Substitutions in a nanobody designed against a Sphingomonas DUF3077 protein

The target was a DUF3077 domain-containing protein from Sphingomonas: MTNTRDRLSDADQAVTAVANCIASVALGFAEAGQIEAANKMMNLFEQLNNQLLPPGHYRNWLQSAVDAHRIGLKTSGLDDRQS

The starting binder was a nanobody, numbered sequentially along its chain: QVQLVESGGGLVQAGGSLRLSCAVSGRTGFVHAVGWFRQAPGKEREFVAGINTRGGSTYVADSAKGRFTISRDNAKNSVYLQMDSLKPEDTALYYCAAGLNSFDGLLSSEAFYLYWGQGTQVTVSS

Computed backbone of the complex, before any changes:
């Protein structure tokens, strides 16, 4: 029997979709040169994530989109440790 | 915008090896995961291997463990899939895909990846 985690629940899929959407929108603003707008949006998203979700798995998933945006602004290339 | 281009596919005899390359371009600093997927004729696309570009952790599907290795070359913004001990069952169109999230628990999920290459064909003859 294969009991590996290879399928997402409906809730997991929805939260993943939200994380991907916010990351994509922020990237779109950044690509348009609107870095300040992207950052303000991510700051609000982070605040709302912390207000609306309890500590746990889903809060962490949505926080990862915020973290990825902030790292992406500081990183050229695939390795963020070699700026 | 993030773009991915696969290369390195081809025809190889069973037991042989191939190395696939995934060249990542555009806003590459925003890419936090790269995964390899494959789709054989008449089958659903399936996860093969993934790498978290922060920290370098990797996941390899059970069907590929011990035979395939995923790695990255930071200087070239590239991710590689080394495929050894190839079997006819490995014949498929191989895609690389990029995710903008750093959450390790989703590397094997197709839904995690937003940007996809066009695929490179691997054919393993008996």
């Amino acid at each position: 029997m294969t009991n590996t985690r290879d399928r997402l629940s409906d809730a997991d899929q929805a939260v993943t979709a939200v994380a991907n959407c916010i990351a994509s929108v922020a990237l779109g603003f950044a690509e348009a040169g609107q870095i300040e707008a992207a950052n303000k949006m991510m700051n609000l998203f982070e605040q709302l994530n912390n207000q609306l979700l309890p500590p746990g798995h889903y809060r962490n998933w949505l926080q990862s989109a915020v973290d990825a945006h902030r790292i992406g602004l500081k990183t050229s290339g695939l390795d963020d440790r070699q700026s | 915008q993030v773009q991915l281009v696969e290369s390195g596919g081809g025809l190889v005899q069973a037991g042989g090896s191939l190395r696939l390359s995934c060249a990542v371009s555009g806003r590459t600093g925003f890419v936090h995961a790269v995964g390899w997927f494959r789709q054989a004729p008449g089958k659903e696309r399936e996860f093969v291997a993934g790498i978290n570009t922060r920290g370098g952790s990797t996941y390899v599907a059970d069907s590929a463990k011990g035979r395939f290795t995923i790695s990255r070359d930071n200087a070239k913004n590239s991710v590689y899939l080394q495929m050894d001990s190839l079997k006819p069952e490995d014949t498929a169109l191989y895609y690389c895909a990029a995710g903008l999230n750093s959450f390790d628990g989703l590397l094997s999920s197709e839904a995690f990846y937003l940007y996809w290459g066009q695929g490179t064909q691997v054919t393993v003859s008996s």

All structures and changes in binding described here were computed, and none was measured.

Trial 1 changed asparagine 101 to methionine and alanine 111 to isoleucine in the binder's CDR3, and predicted binding was essentially unchanged. Met101 exchanged a hydrogen bond to target Asn20 for broader packing, while Ile111 reached target Gln13 and Thr16. The added nonpolar contact may have merely offset the lost bond, and the starting design remained the running best.

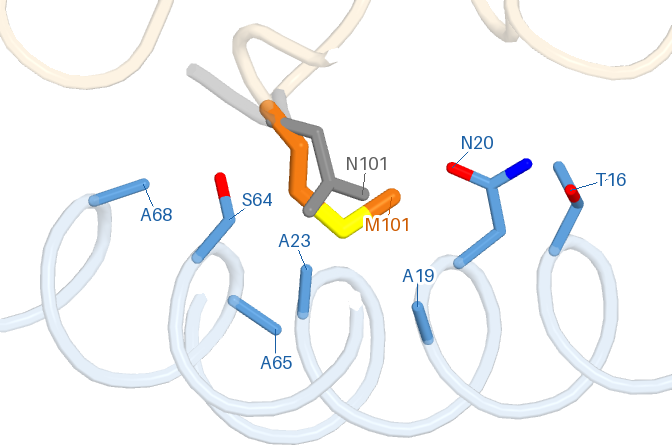
Asparagine 101 to methionine (old side chain gray, new orange), with target Ala19, Asn20, Ser64 and Ala65 in blue. These views use one predicted model apiece and draw its polar contacts as dashes; the text follows the consensus of the predictions, so the two can differ.

In trial 2, asparagine 101 to glycine was predicted to diminish binding. The variant could not be placed reliably, but it lacked the side chain that had engaged target Asn20 and Ala65, and glycine may also have loosened the loop.

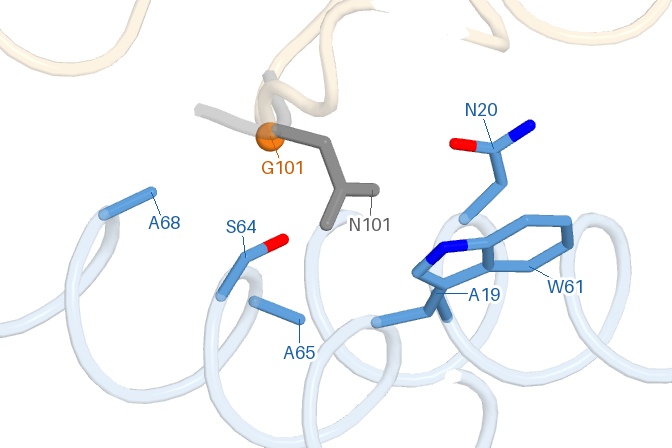
Asparagine 101 to glycine, with target Asn20 and Ala65.

Trial 3 changed valine 31 to glycine in CDR1, with a strongly negative predicted effect. Val31 had rested against target Leu78. No dependable complex emerged, possibly because both this hydrophobic contact and some loop rigidity were lost.

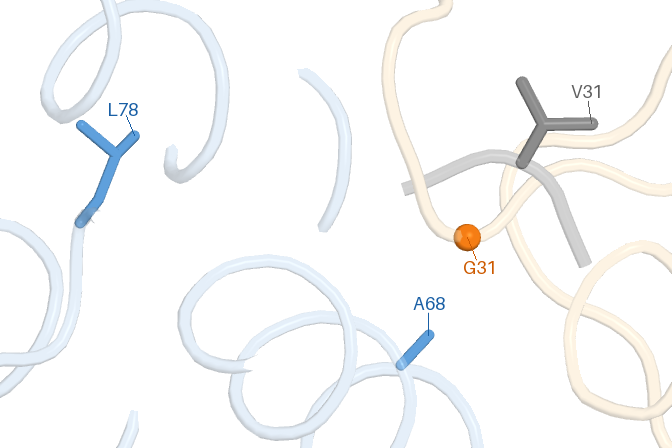
Valine 31 to glycine, with target Ala68 and Leu78.

Trial 4, tyrosine 115 to phenylalanine in CDR3, was predicted to be neutral. Tyrosine had only grazed target Leu27, whereas phenylalanine packed against it, so neither the hydroxyl nor the closer contact seemed important.

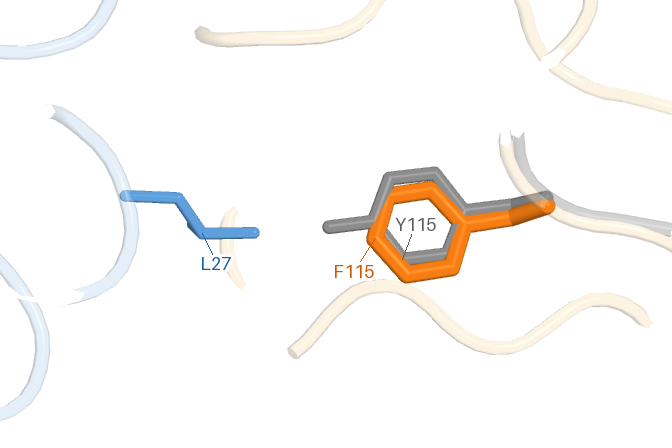
Tyrosine 115 to phenylalanine, with target Leu27.

In trial 5, arginine 54 to tyrosine in CDR2 left predicted binding about level. Tyr54 kept the packing against target Ile71 but gave up a salt bridge to Asp80, suggesting that the charge pair was dispensable.

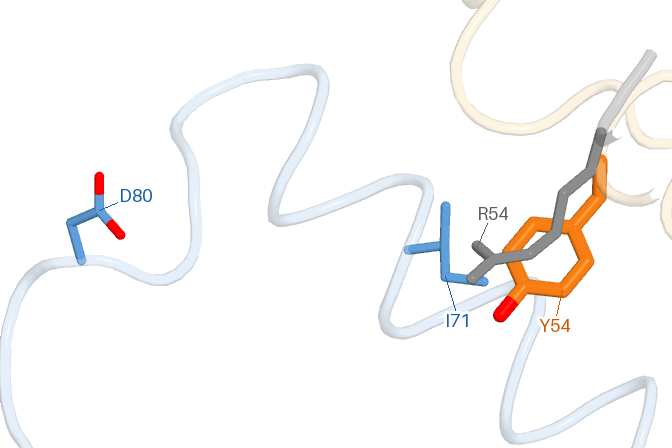
Arginine 54 to tyrosine, with target Ile71 and Asp80.

Trial 6 combined glycine 29 to aspartate in CDR1 with serine 109 to tyrosine in CDR3, and was predicted to boost binding. Asp29, like glycine, only brushed the target, while the larger Tyr109 kept target Leu8 and added Arg7. Elsewhere, binder Phe30 gained target Ala26 and Ala30 but left Gly72, and binder Asn101 lost its hydrogen bond. Neither substitution could be credited alone, and both entered the running best.

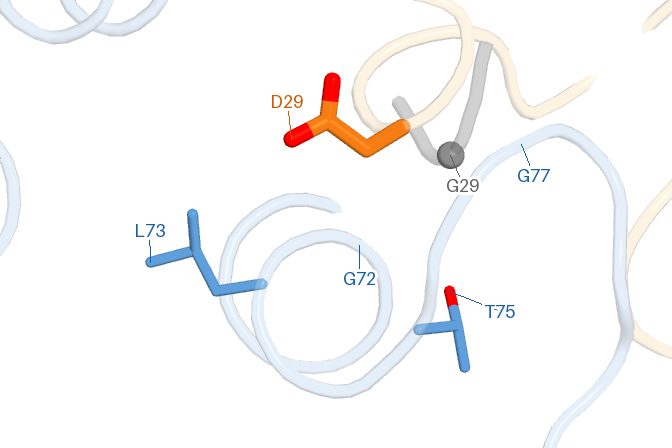
Glycine 29 to aspartate, with target Gly72, Leu73, Thr75 and Gly77.

Trial 7 changed leucine 114 to phenylalanine in CDR3 and was predicted to diminish binding sharply. Leu114 had lain against Asn20 on a target helix. The variant's placement was uncertain, perhaps because a rigid ring needed more room than that surface offered.

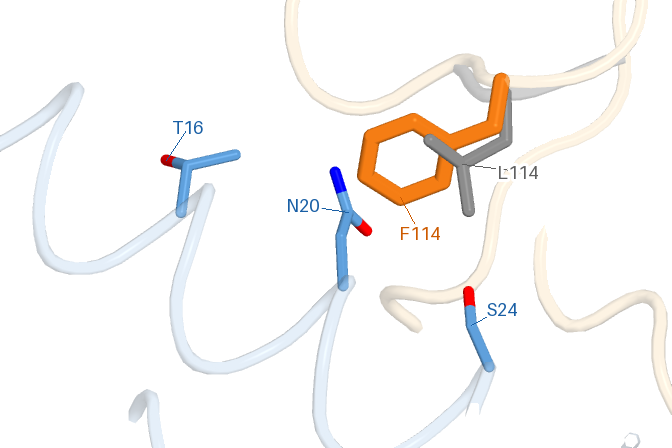
Leucine 114 to phenylalanine, overlaid on the earlier design's pose, with target Thr16, Asn20 and Ser24.

For trial 8, phenylalanine 103 to leucine with leucine 106 to phenylalanine, the predicted effect was strongly negative. Both original CDR3 residues had contacted target Trp61, with Phe103 also reaching His57 and Ser64. The swap preserved overall hydrophobicity yet gave no reliable complex, which suggested that shape mattered here.

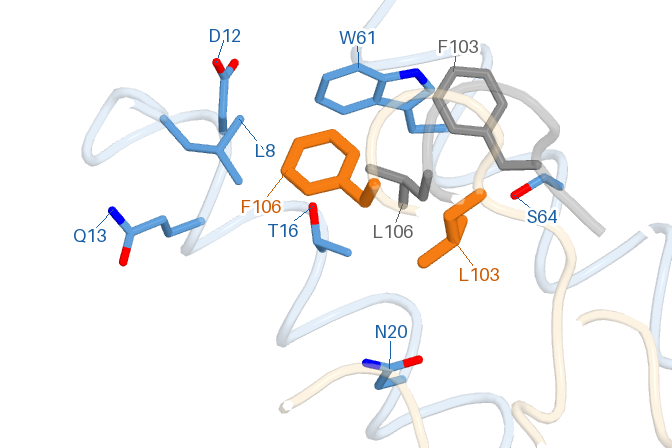
Phenylalanine 103 to leucine and leucine 106 to phenylalanine, with target Thr16, Trp61 and Ser64.

In trial 9, leucine 106 to tyrosine alone was predicted to diminish binding greatly. The binder had no well-defined position, and a bulky ring with a polar tip probably could not reproduce leucine's fit against target Trp61.

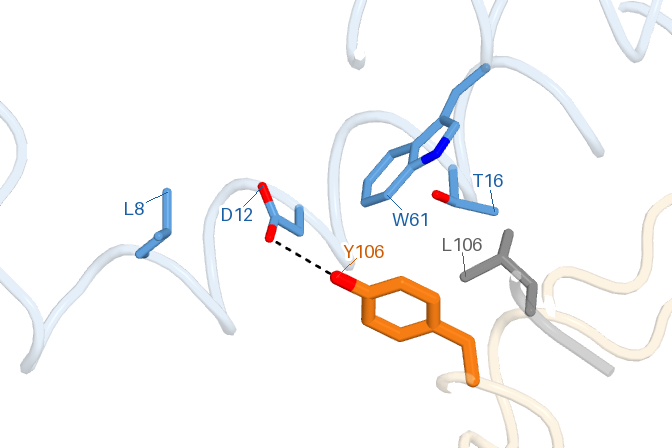
Leucine 106 to tyrosine, with target Leu8, Asp12, Thr16 and Trp61.

Trial 10 paired leucine 100 to serine with leucine 106 to methionine in CDR3, and the predicted effect was large and negative. The leucines had covered target Ala23 and Trp61, respectively. Serine offers little nonpolar surface and methionine is more flexible than leucine, but without a trustworthy structure or single substitutions the cause stayed open.

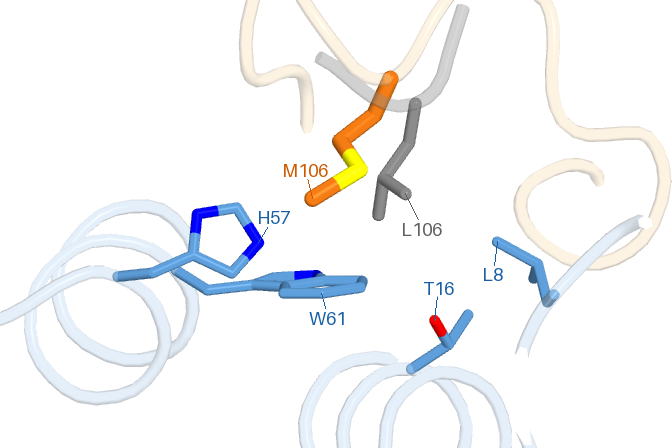
Leucine 106 to methionine, overlaid on the earlier design's pose, with target His57 and Trp61.

In trial 11, phenylalanine 103 to isoleucine and leucine 106 to phenylalanine were together predicted to diminish binding severely. The packing around target Trp61 gave way to an uncertain arrangement. As in trial 8, either the ring lost at 103 or the ring added at 106 could have been responsible.

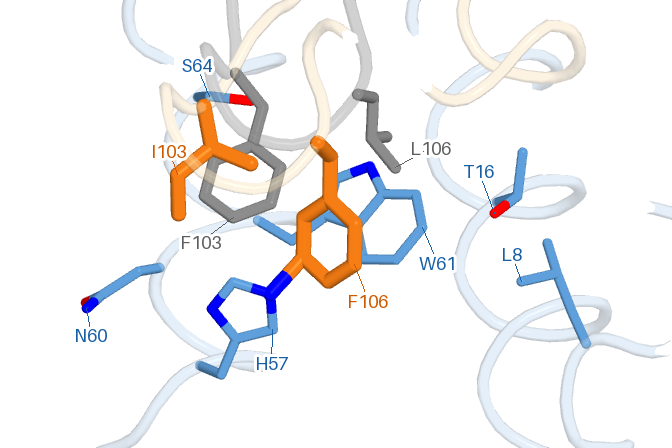
Phenylalanine 103 to isoleucine and leucine 106 to phenylalanine, with target His57, Trp61 and Ser64.

Trial 12 changed tyrosine 109 to proline and alanine 111 to glutamate, and the predicted effect was positive. Pro109 released target Arg7 but kept Leu8, which Glu111 also contacted while retaining the backbone hydrogen bond to target Asn20. Binder Phe103 exchanged target His57 for Thr16 and Ala19, and binder His32 regained target Ile71. Proline may have stiffened CDR3 in a useful shape, although its contribution was not isolated. Both substitutions were carried forward.

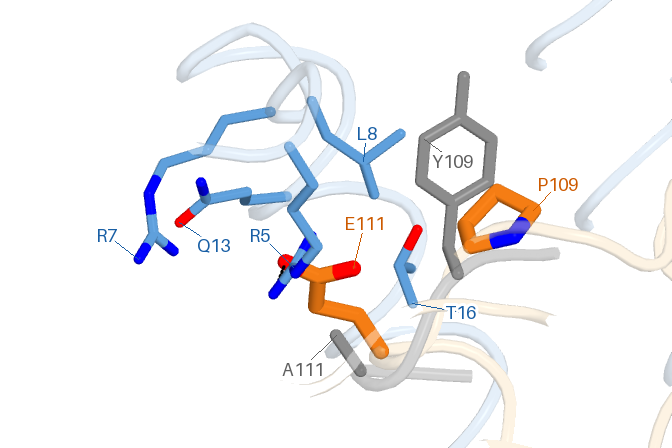
Tyrosine 109 to proline and alanine 111 to glutamate, with target Arg7 and Leu8.

Trial 13, phenylalanine 30 to tryptophan in CDR1 with phenylalanine 103 to threonine, had a strongly negative predicted effect. Phe30 had contacted target Leu27, Ala30 and Leu73, and Phe103 had spanned target Thr16, Ala19, Asn20 and Trp61. No convincing complex remained. Threonine was probably too small to cover its patch, though the larger ring at 30 may have contributed.

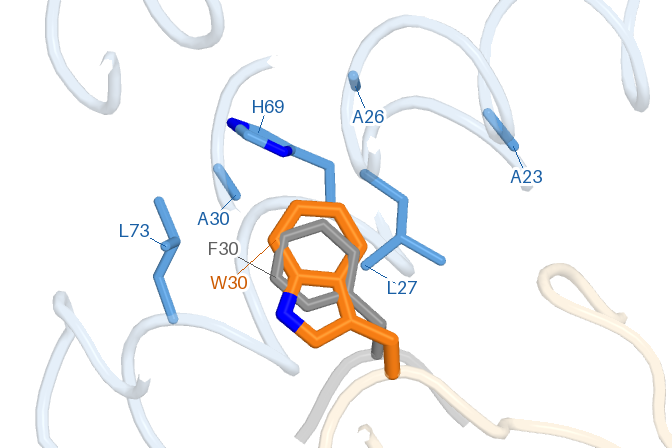
Phenylalanine 30 to tryptophan, with target Leu27, Ala30 and Leu73.

In trial 14, aspartate 29 to glycine with leucine 100 to arginine was predicted to diminish binding steeply. Asp29 had made only glancing contacts, whereas Leu100 had sat against target Ala23 and Leu27. A charge on that nonpolar patch seemed the likelier cause, but the substitutions were not separated and the modelled placement was unreliable.

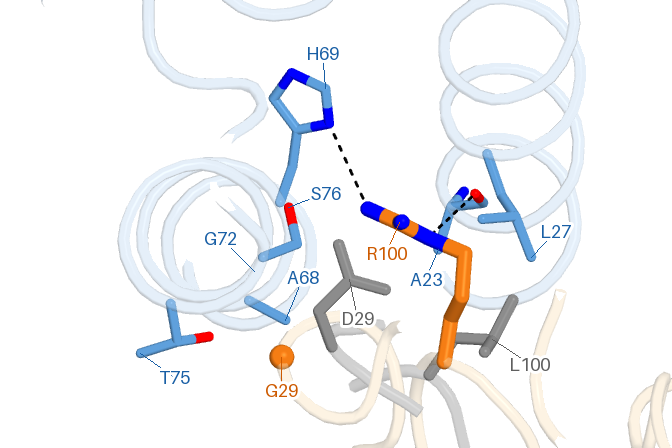
Aspartate 29 to glycine and leucine 100 to arginine, with target Ala23, Leu27, Gly72 and Thr75.

Trial 15 changed arginine 27 to alanine in CDR1 and was predicted to boost binding. Ala27 kept target Leu27 but no longer reached Glu31, and the binder shifted. Its Asp29 settled against target Thr75 and Ser76 and its Phe30 traded target Ala30 for Gly72, while its Val31 and Asn74 left target Leu78 and Asp79. Removing the long side chain may have let CDR1 seat more closely. This design became the running best.

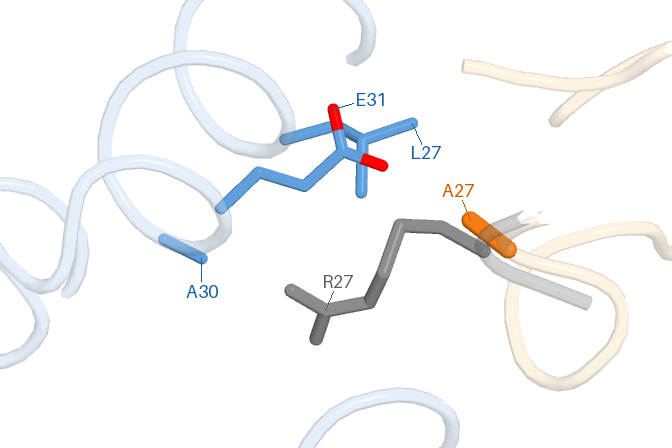
Arginine 27 to alanine, with target Leu27, Ala30 and Glu31.

For trial 16, phenylalanine 30 to tryptophan with proline 109 to tyrosine, the predicted effect was strongly negative. Trp30 exchanged target His69 for Ser76 and Leu78, and Tyr109 added target Asp6 and Arg7. Binder Asn101 moved its hydrogen bond from the backbone of target Trp61 to Asn20, and binder Phe103 lost target Thr16. These mixed changes did not explain so large a drop, particularly as Tyr109 had belonged to an earlier running best.

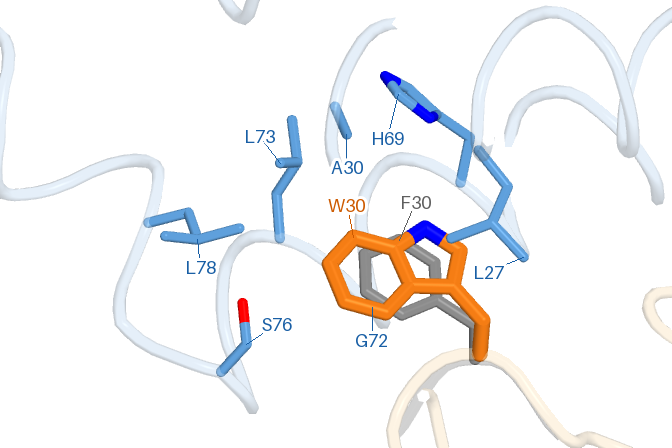
Phenylalanine 30 to tryptophan, with target His69, Ser76 and Leu78.

In trial 17, leucine 114 to arginine was predicted to diminish binding greatly. Arg114 replaced packing against target Asn20 with a hydrogen bond to Ser24. The binder moved, and its His32 and Asn101 lost their hydrogen bonds to the target backbone. Together with trial 7, this suggested little room for a larger residue.

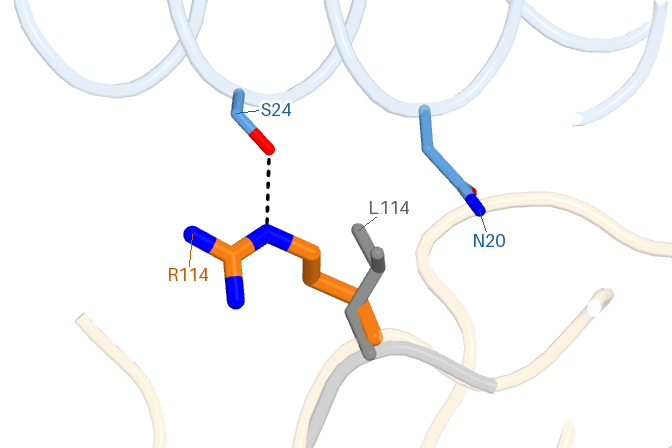
Leucine 114 to arginine, with target Asn20 and Ser24.

Trial 18 combined phenylalanine 30 to tryptophan with asparagine 101 to leucine, and predicted binding hardly changed. Trp30 traded target His69 for Ser76, while Leu101 gave up a hydrogen bond but added packing against target Ala19, Asn20 and Ala23. Binder Ser102 and Asp104 gained hydrogen bonds, and binder His32 lost target Ala68 and Ile71. Gains and losses may have cancelled, and neither substitution was kept.

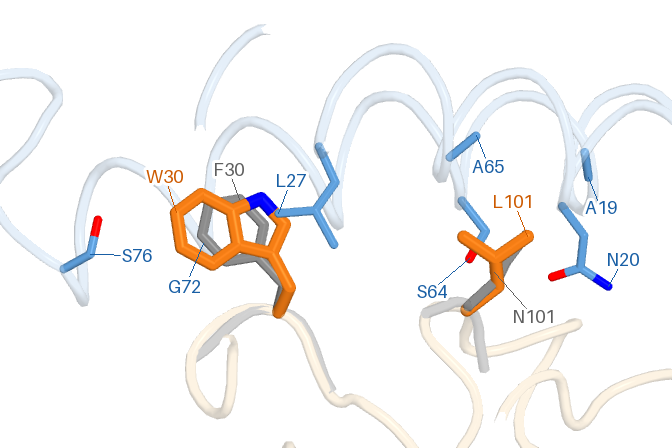
Phenylalanine 30 to tryptophan and asparagine 101 to leucine, with target Ala19, Asn20, Leu27 and Ser76.

The best design overall came from trial 15 and carried Ala27, Asp29, Pro109 and Glu111. Together these were predicted to boost binding greatly over the start, with moderate confidence in the modelled interface.

Its sequence was: QVQLVESGGGLVQAGGSLRLSCAVSGATDFVHAVGWFRQAPGKEREFVAGINTRGGSTYVADSAKGRFTISRDNAKNSVYLQMDSLKPEDTALYYCAAGLNSFDGLLSPEEFYLYWGQGTQVTVSS

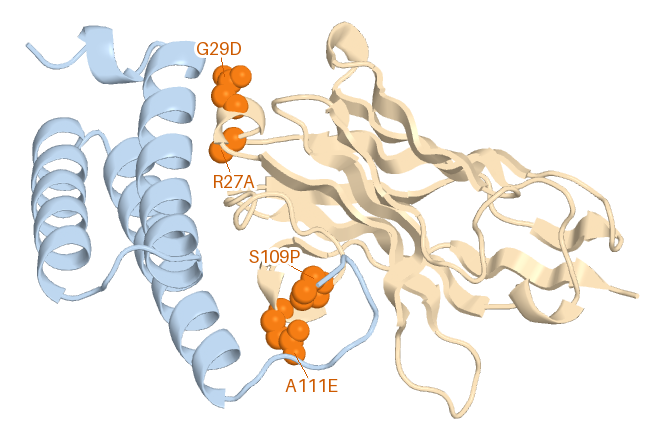
The final complex, with the target pale blue, the binder pale orange and side chains that differ from the start as orange spheres.

The predictions favored a binder with closely fitted nonpolar side chains along the target's helices. In CDR3, these were an aromatic Phe103 and an aliphatic Leu106 at target Trp61, Leu100 at target Ala23 and Leu27, and Leu114 at target Asn20. In CDR1, Phe30 lay against target Leu27 and Leu73, and His32 bonded to the backbone of target Ala68. The evidence for binder positions 30, 100 and 103 came only from paired substitutions, and His32 was never varied.

The predictions also favored a small residue at binder position 27 and the pairing of Pro109 with Glu111 beside target Leu8. They disfavored glycine at 31 or 101 in the starting design, bulkier residues at 106 or 114, and combinations that removed the ring at 103 or made 100 polar or charged. Adding contacts through larger side chains did not reliably boost predicted binding.